Target, IrrE N-terminal-like domain-containing protein (possibly one domain of it): MKFVIRDLVKQLCKKYNTNNPYELADYLKINILNWDLHEEINGFYKYEKRNRFIVINNNLSPSMQRTVCAHELGHAILHTHANTPFLRKNTFFSVDKLEIEANTFAALLLIDDTTINLGDTKACIAYKNNIPVELLEFYTFY
Starting binder, a nanobody, numbered sequentially along the chain: QVQLVESGGGLVQPGRSLRLSCAASGYIFGINAMAWYRQAPGKQRELVASIFEIGITLYADSVKGRFTISRDNGKNTVYLQMNSLKPEDTAVYYCNVNSGEYWGQGTQVTVSS

Predicted complex (target, then binder):
């Protein structure tokens, strides 16, 4: 599954010439909404009346909003018609298959493999790519 | 409750073509990905081609330029056009829906002189 998601992300970024999740959502006609959500909820994905919505907690930092957007974009593409859970603060430790796949999608989308040097720690890679270090658990190194 | 019915397999000579079909029936809410996998004797099942609802297609390196995946969303059907078949393409071909959620029973493709 990780290799299928990796190839999907590569083809997606090649097709639209971007890895920016907001730009990809726009190209795919996915609606992005910024709402004031409870502090424990980072965002969620919703499919309703043939429309796809990504809802992002407006109170998050810009870097965290970008990470949430990428995660929910994963649901919009991989789990388009499924009911997916709210993305909560501790979701990176989830064993839920759908959440693992969305986190894998986000990691592969947001991490620029050209920033990775031999011997880099996960913390260094996360800093270089402006993402939570926990997301590195879902990245496949080649 | 979901059934995937593959068809179009058979015995063909090298260089010939086959077209595989897989129709999804039963109760399926939304199909976001359809794929073909294959398994040769003594080998692991491998992805051959995949097509996503968003129009992205993926192909194994061994079949690029020879195989084409397509889908008919109105019929919940995925197709695999296999051109320039080689003996190495001999395998059981499996239809797959929603990234491994549903699998077909498989159809044999044999490419032999």
């Amino acid at each position: 599954m990780k290799f299928v998601i990796r190839d999907l992300v590569k083809q997606l970024c090649k097709k639209y010439n971007t890895n920016n999740p907001y730009e990809l959502a726009d190209y795919l006609k996915i609606n992005i909404l910024n709402w004031d959500l409870h502090e424990e909820i980072n965002g969620f994905y919703k499919y309703e009346k043939r429309n796809r919505f990504i809802v992002i907690n407006n109170n998050l930092s810009p870097s965290m909003q970008r990470t949430v957007c990428a995660h929910e974009l994963g649901h919009a593409i991989l789990h388009t018609h499924a009911n997916t859970p709210f993305l909560r603060k501790n979701t990176f430790f989830s064993v839920d298959k759908l959440e693992i796949e969305a986190n894998t999608f986000a990691a592969l989308l947001l991490i620029d493999d050209t920033t990775i040097n031999l011997g880099d720690t996960k913390a260094c890679i996360a800093y270089k790519n402006n993402i939570p270090v926990e997301l590195l658990e879902f990245y496949t190194f080649y | 409750q979901v059934q995937l019915v593959e068809s179009g397999g058979g015995l063909v000579q090298p260089g010939r073509s086959l077209r595989l079909s897989c129709a999804a029936s039963g109760y399926i809410f939304g199909i976001n990905a359809m794929a073909w996998y294959r398994q040769a004797p003594g080998k692991q099942r491998e992805l051959v081609a995949s097509i996503f609802e968003i129009g992205i297609t993926l192909y194994a390196d061994s079949v690029k330029g020879r195989f084409t995946i397509s889908r008919d969303n109105g019929k919940n059907t995925v197709y695999l056009q296999m051109n320039s078949l080689k003996p190495e393409d001999t395998a059981v071909y499996y239809c797959n829906v929603n990234s491994g959620e549903y699998w077909g029973q498989g159809t044999q493709v044999t490419v032999s002189s």
Structures and changes in binding here are all computed; none has been measured.

As a result of Phe52 to Thr and Glu53 to Val, both in CDR2, predicted affinity decreases by a large margin, so the starting binder stays the running best. There, Phe52 packs on the target's Leu8 and Glu53 hydrogen-bonds to the target's His81. The variant gives no pose reliable enough to show new contacts. Thr is smaller and less greasy than Phe, and Val cannot replace Glu's hydrogen bond, which may explain the loss, though the pair doesn't show which change matters more.

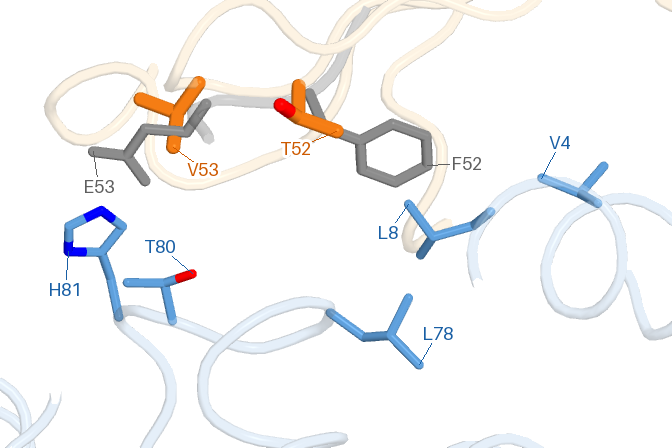
Phe52 to Thr and Glu53 to Val, laid onto the earlier design's pose, with the old side chains in gray, the new ones in orange and the target's Val4, Leu8, Leu78, Thr80 and His81 in blue. Here and below, any dashes link polar atoms that lie close in one sampled model; a bond that most other predictions lack is treated as absent in the text.

It seems that Glu53 to Ser, when placed in the running best, is strongly unfavorable to predicted binding, and it is not kept. This is the same CDR2 position, now changed alone. Glu53 hydrogen-bonds to the target's His81; with Ser the model settles on no dependable pose. Ser is polar too, but it is shorter and uncharged, so it probably can't stand in for Glu beside a histidine.

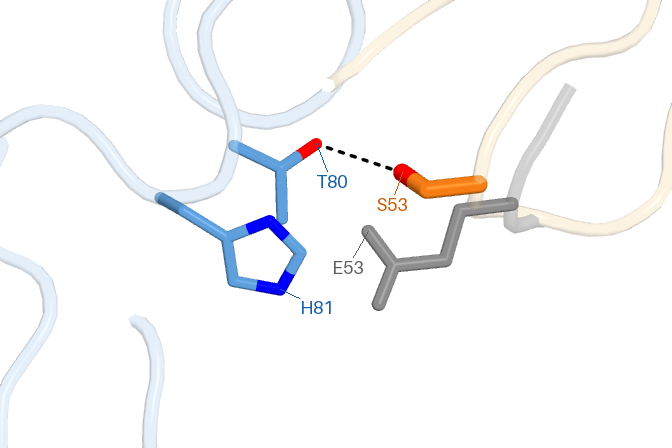
Glu53 to Ser, with the target's Thr80 and His81.

With Asn32 to Glu, in CDR1, the binder is predicted to hold the target about as firmly, and the running best is unchanged. Asn32's side chain hydrogen-bonds to the backbone of the target's Ile77 and Leu78. Glu32 instead bonds to the backbone of Thr80 and His81, and packs against Leu78, His79, Thr80 and His81. Both side chains are polar, so one set of hydrogen bonds plausibly makes up for the other.

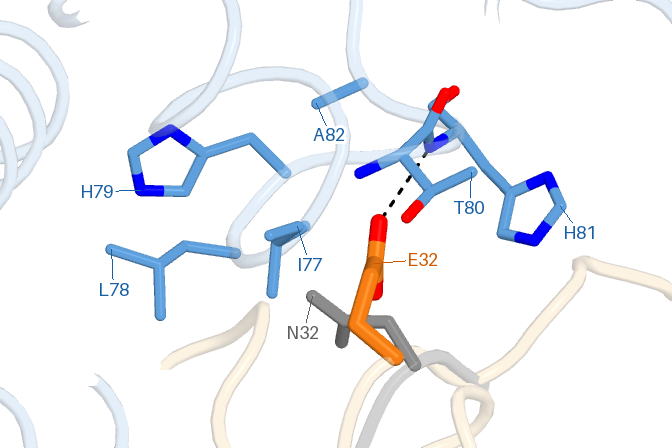
Asn32 to Glu, with the target's Ile77, Leu78, His79, Thr80, His81 and Ala82.

Relative to the running best, Phe52 to Leu, in CDR2, probably binds much worse according to the model, and the running best stands. Phe52 packs on the target's Leu8, while the Leu variant yields no trustworthy pose to compare. Leu is still greasy, so loss of hydrophobic character alone doesn't account for this. The likelier reason is that Leu lacks the size and flat aromatic ring of Phe.

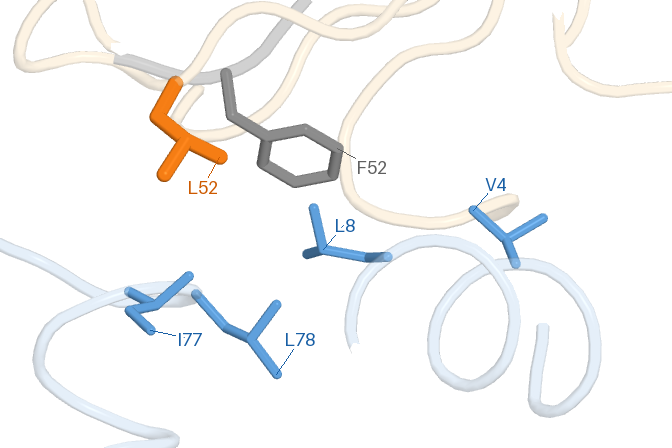
Phe52 to Leu, with the target's Val4, Leu8, Ile77 and Leu78.

If Gly30 to Ser were made in CDR1, predicted binding would probably be badly compromised, and the change is dropped. Gly30 has only a slight contact with the target's His81, and the variant's pose is too uncertain to read. The contacts therefore don't explain so large a loss. One possibility is that there is little room here for any side chain, since Gly has none and even Ser's is an addition.

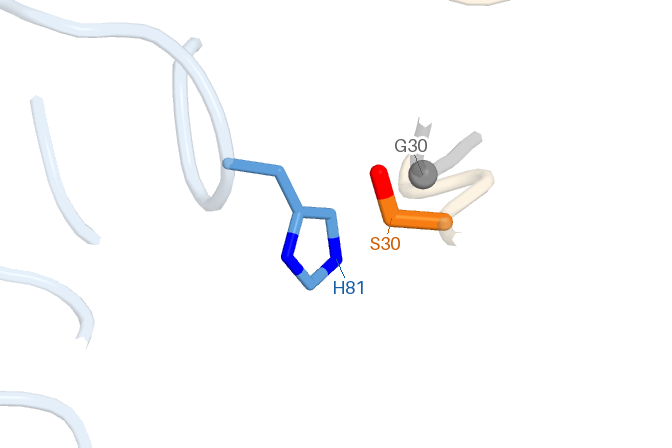
Gly30 to Ser, with the target's His81.

As a result of Leu58 to Val, in CDR2, and Asn98 to Phe, in CDR3, predicted affinity increases by a large margin, and this design becomes the running best. Residue 58 keeps its packing on the target's Asp7 and Leu8, giving up Gln11 for Val4. Asn98 makes no steady contact, whereas Phe98 packs on Met1, Val4 and Leu78. The pose shifts: Phe52 now reaches Val4 and Leu78 as well, and Ile31 packs on His81, while the hydrogen bonds of Asn32 and Glu53 are lost. A large aromatic side chain among greasy target residues is a plausible source of the gain, but the two changes are not separated.

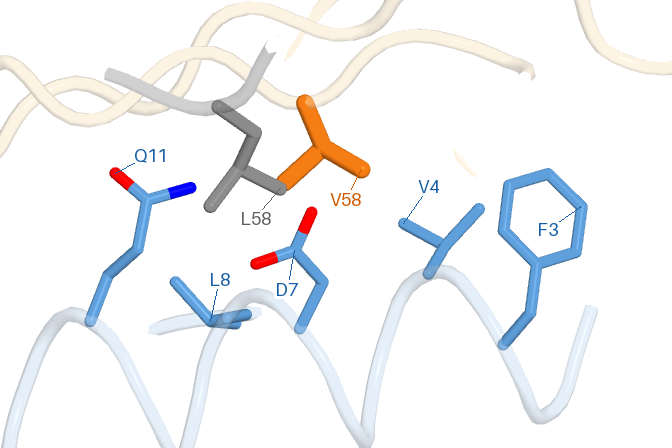
Leu58 to Val, with the target's Phe3, Val4, Asp7, Leu8 and Gln11.

It seems that Ser99 to Lys with Tyr102 to His, both in CDR3, when placed in the running best, is strongly unfavorable to predicted binding, so neither is carried forward. Ser99 hydrogen-bonds through its backbone to the target's Lys97, and also bonds to Glu101. Tyr102 packs on the target's Phe92. No pose of the variant can be relied on. Lys is much longer than Ser and may not fit, but the blame can't be divided between the two changes.

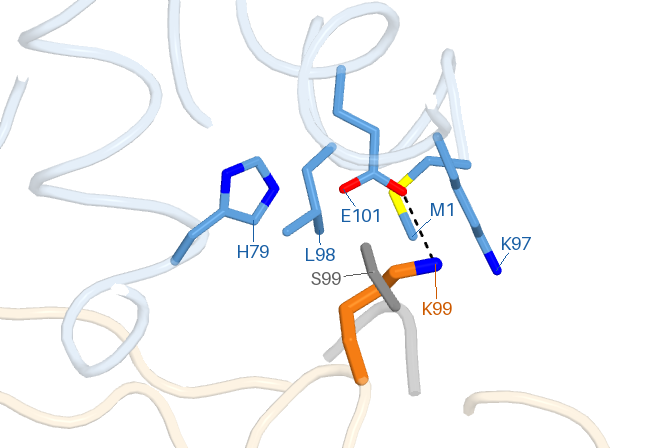
Ser99 to Lys, with the target's Met1, His79, Lys97, Leu98 and Glu101.

With Ile31 to Val, in CDR1, and Tyr59 to Phe, in CDR2, the binder is predicted to hold the target about as firmly, and the running best is kept. Ile31 packs on the target's His81; Val31 does too, and adds Thr80. Residue 59 only grazes the target's Phe3 in either form. Asn32 also gains a hydrogen bond to the backbone of His81. Val is only slightly smaller than Ile and just as greasy, which fits the small effect.

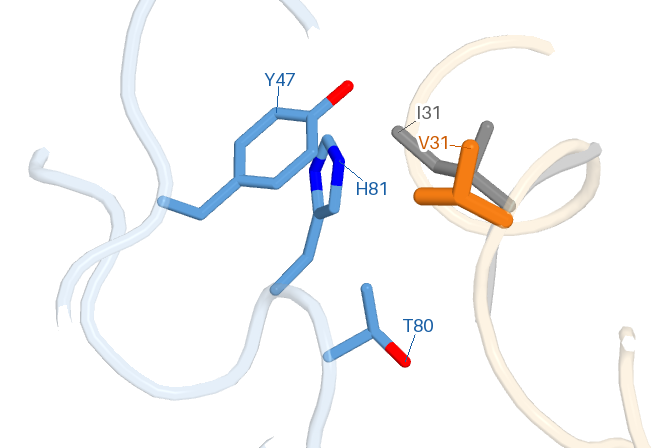
Ile31 to Val, with the target's Tyr47, Thr80 and His81.

Relative to the running best, Ser99 to Leu, in CDR3, probably binds much worse in the model's ranking, and it is set aside. Here position 99 changes alone. Ser99's hydrogen bonds to the target's Lys97 and Glu101 have no readable counterpart, because the variant lacks a convincing pose. Leu is bulkier than Ser and its side chain cannot hydrogen-bond to Glu101, so size, polarity or both may be at fault.

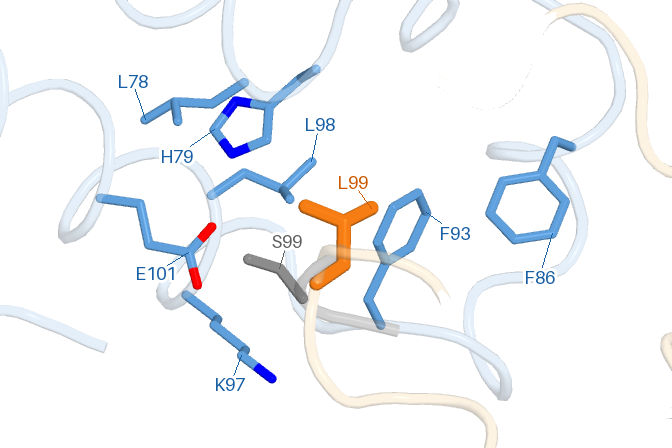
Ser99 to Leu, with the target's Leu78, His79, Phe86, Phe93, Lys97, Leu98 and Glu101.

If Phe52 to Trp were made in CDR2, predicted binding would probably be compromised, plainly though not drastically, and the running best remains. Trp52 packs on the same target residues as Phe52: Val4, Leu8 and Leu78. What goes missing is nearby, where Ile31 no longer packs on the target's His81. Trp is aromatic but larger, and the extra bulk may disturb its surroundings.

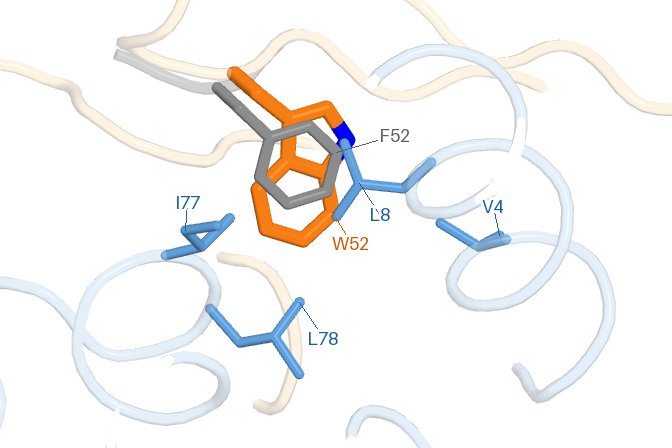
Phe52 to Trp, with the target's Val4, Leu8, Ile77 and Leu78.

As a result of Phe29 to Glu, in CDR1, predicted affinity increases, a plain gain, and this design becomes the running best. Phe29 has no steady contact with the target; Glu29 packs on the target's Arg50 and forms a salt bridge with it. Opposite charges attract, which is the likely reason. The pose also shifts: Ala33 now packs on Leu78, Glu53 on Leu28 and Ile54 on Lys15, while Val58 loses Leu8 and Ile54 loses Leu28 and a backbone hydrogen bond to Lys15.

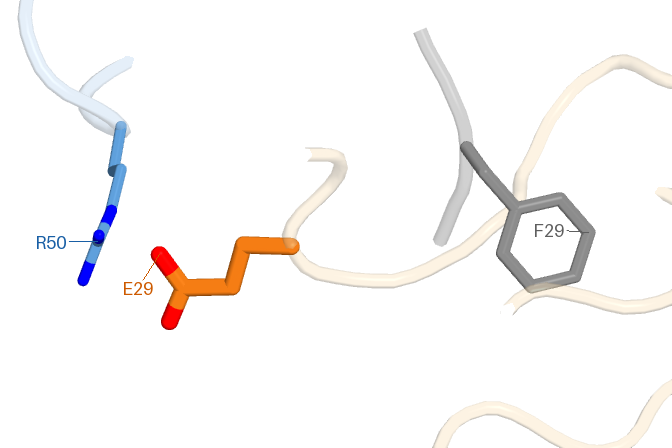
Phe29 to Glu, with the old binder laid onto the new pose and the target's Arg50.

It seems that Ala33 to Pro, in CDR1, when placed in the running best, is strongly unfavorable to predicted binding, and it goes no further. Ala33 packs on the target's Leu78, and the Pro variant leaves no pose worth interpreting. Pro is larger than Ala and stiffens the backbone, so it may not suit this close contact.

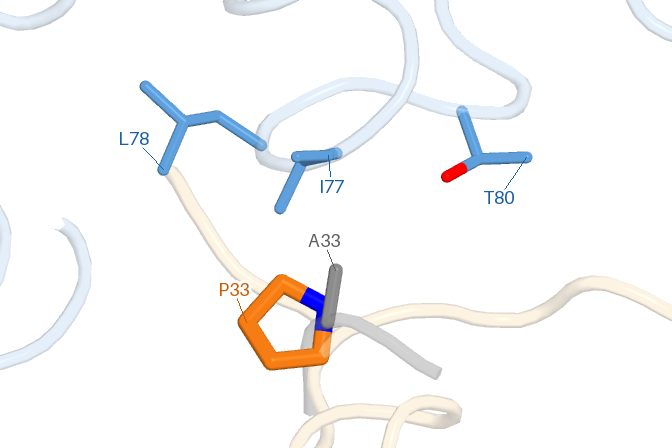
Ala33 to Pro, with the target's Ile77, Leu78 and Thr80.

With Asn32 to His, in CDR1, and Ile54 to Gly, in CDR2, the binder is predicted to hold the target far less firmly, and the running best stays. Asn32 has no steady contact in this pose, and His32 merely brushes the target's Thr80. Ile54 packs on the target's Lys15 and Tyr16, while Gly54 touches nothing steadily, and the whole binder sits differently. Gly has no side chain to pack, a likely part of the loss, though the changes come together.

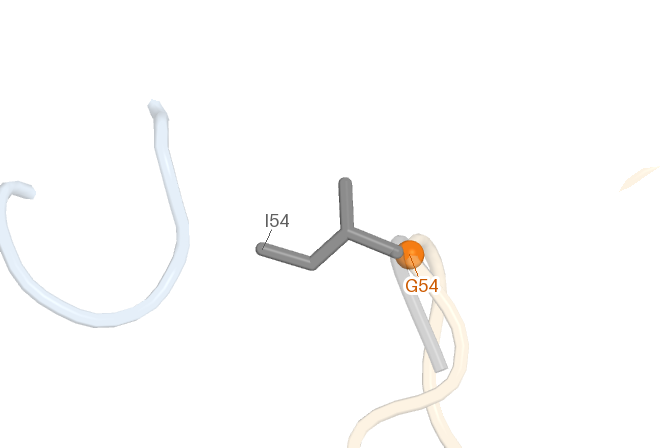
Ile54 to Gly, with the old binder laid onto the new pose and no target residue close enough to be drawn.

Relative to the running best, Glu53 to Arg with Ile56 to Asp, both in CDR2, probably binds much worse by the model's estimate, and neither is kept. Glu53 packs on the target's Leu28 and forms a salt bridge with Arg52; Arg53 has no steady contact. Ile56 packs on Leu8, Gln11 and Leu12, whereas Asp56 only skims Lys15, Tyr16, Tyr27 and Leu28. In the shifted pose, Tyr37 bonds to Asp7, but Phe52 and Leu47 lose Val4, and Ala33 loses Leu78. Placing Arg near Arg52 and a charge in a greasy spot are both plausible causes, and they can't be told apart.

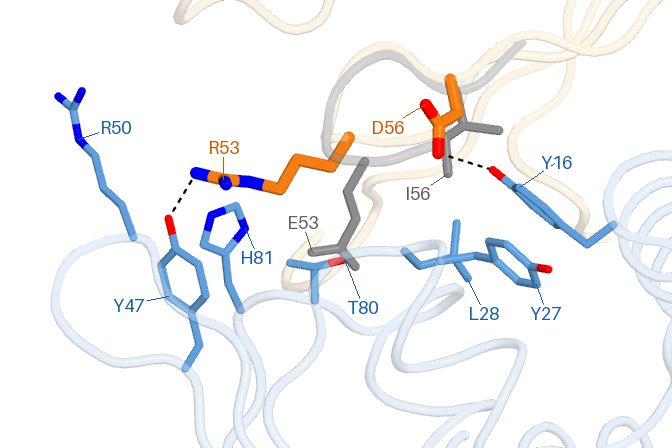
Glu53 to Arg and Ile56 to Asp, with the old binder laid onto the new pose and the target's Tyr16, Tyr27, Leu28, Tyr47, Arg50, Thr80 and His81.

If Ser50 to Ala were made in CDR2, predicted binding would probably be improved, by a plain step, and this design becomes the running best. Residue 50 barely reaches the target's Val4 before or after. The new contacts are in CDR1, where Ile31 packs on the target's Arg52 and Thr80 and Asn32 hydrogen-bonds to His81. Ala is less polar than Ser, which may suit a place near Val4, but the direct contacts don't explain the gain.

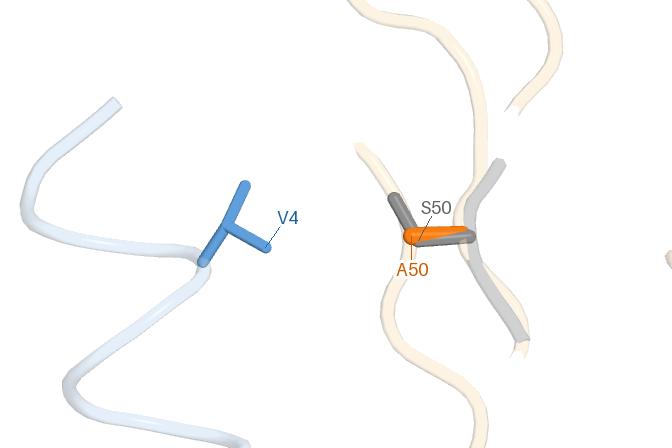
Ser50 to Ala, with the target's Val4.

As a result of Ile56 to Leu, in CDR2, predicted affinity decreases by a large margin, and the running best is unchanged. Ile56 packs on the target's Leu8, Gln11 and Leu12, but the Leu variant finds no pose the model can stand behind. The two side chains match in size and greasiness, so the difference in branching, and hence shape, is the likeliest reason.

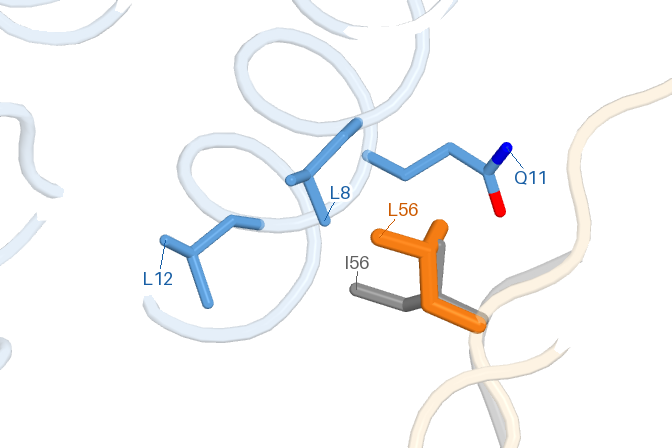
Ile56 to Leu, laid onto the earlier design's pose, with the target's Leu8, Gln11 and Leu12.

It seems that Ile54 to Leu, in CDR2, with Phe98 to Asn, in CDR3, when placed in the running best, is strongly unfavorable to predicted binding, and both are dropped. Ile54 packs on the target's Lys15, Tyr16 and Leu28, and Phe98 on Met1, Val4 and Leu78. The variant's own contacts can't be read with any confidence. Asn is smaller and polar, a poor match for that greasy group, but the share owed to Leu54 is unknown.

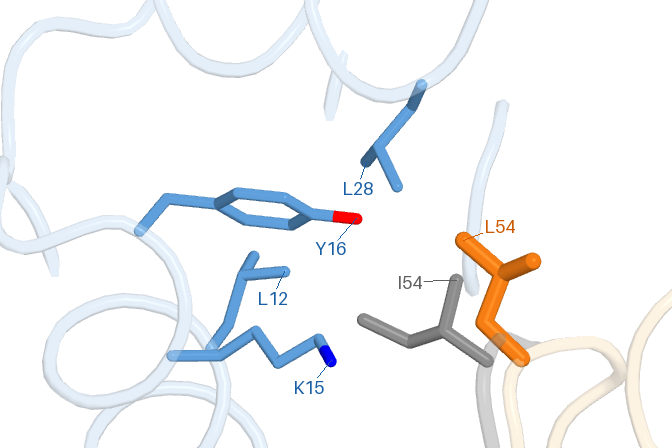
Ile54 to Leu, laid onto the earlier design's pose, with the target's Leu12, Lys15, Tyr16 and Leu28.

With Ile54 to Tyr, in CDR2, the binder is predicted to hold the target far less firmly, and the running best stands. This time position 54 changes alone. Ile54's packing on the target's Lys15, Tyr16 and Leu28 has no clear replacement, as the Tyr variant's pose is unresolved. Tyr is bigger and carries a polar hydroxyl, so it may not fit where Ile does.

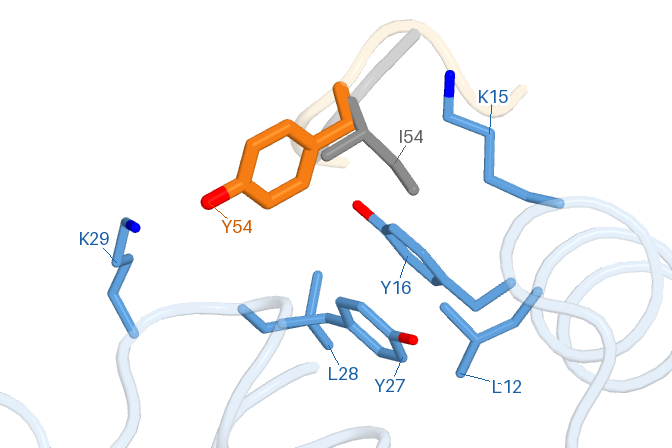
Ile54 to Tyr, laid onto the earlier design's pose, with the target's Leu12, Lys15, Tyr16, Tyr27, Leu28 and Lys29.

The overall best is the design that gained Ser50 to Ala. It also carries Leu58 to Val, Asn98 to Phe and Phe29 to Glu, and its predicted binding is far better than the starting binder's.
Final binder: QVQLVESGGGLVQPGRSLRLSCAASGYIEGINAMAWYRQAPGKQRELVAAIFEIGITVYADSVKGRFTISRDNGKNTVYLQMNSLKPEDTAVYYCNVFSGEYWGQGTQVTVSS

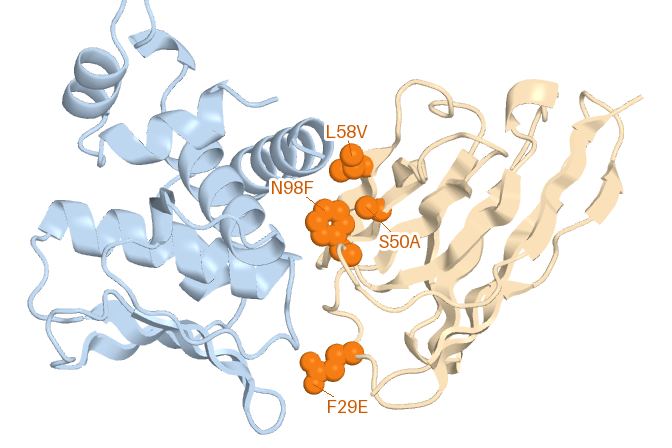
The whole final complex, with the target in pale blue, the binder in pale orange and the side chains that differ from the start as orange spheres.

For this target, the predictions favor a greasy core edged with well-placed polar contacts. At the core, Phe52 packs on the target's Val4, Leu8 and Leu78; Leu and Trp both do worse there, so Phe's size and ring seem to matter. Phe98 meets Met1, Val4 and Leu78, and a large aromatic looks right, though it was only ever changed alongside another residue. Ile56, against Leu8, Gln11 and Leu12, and Ile54, against Lys15, Tyr16 and Leu28, are best left as Ile: Leu56 and Tyr54 each fail alone in the model.

Around the core, the predictions favor acids facing the target's basic patch: Glu29 near Arg50 and Tyr47, and Glu53 with Arg52. Position 99 favors a small Ser bonded to Glu101, and position 33 a small Ala. Gly30 is best kept, for reasons the contacts don't show. Ala50 helps, also without a clear direct cause. Asn32 has more freedom, since Glu did about as well in the starting pose, and Val at 31 appears tolerable. What to avoid is bulk at 33 and 99, loss of the acid at 53, and reshaping the Ile side chains at 54 and 56.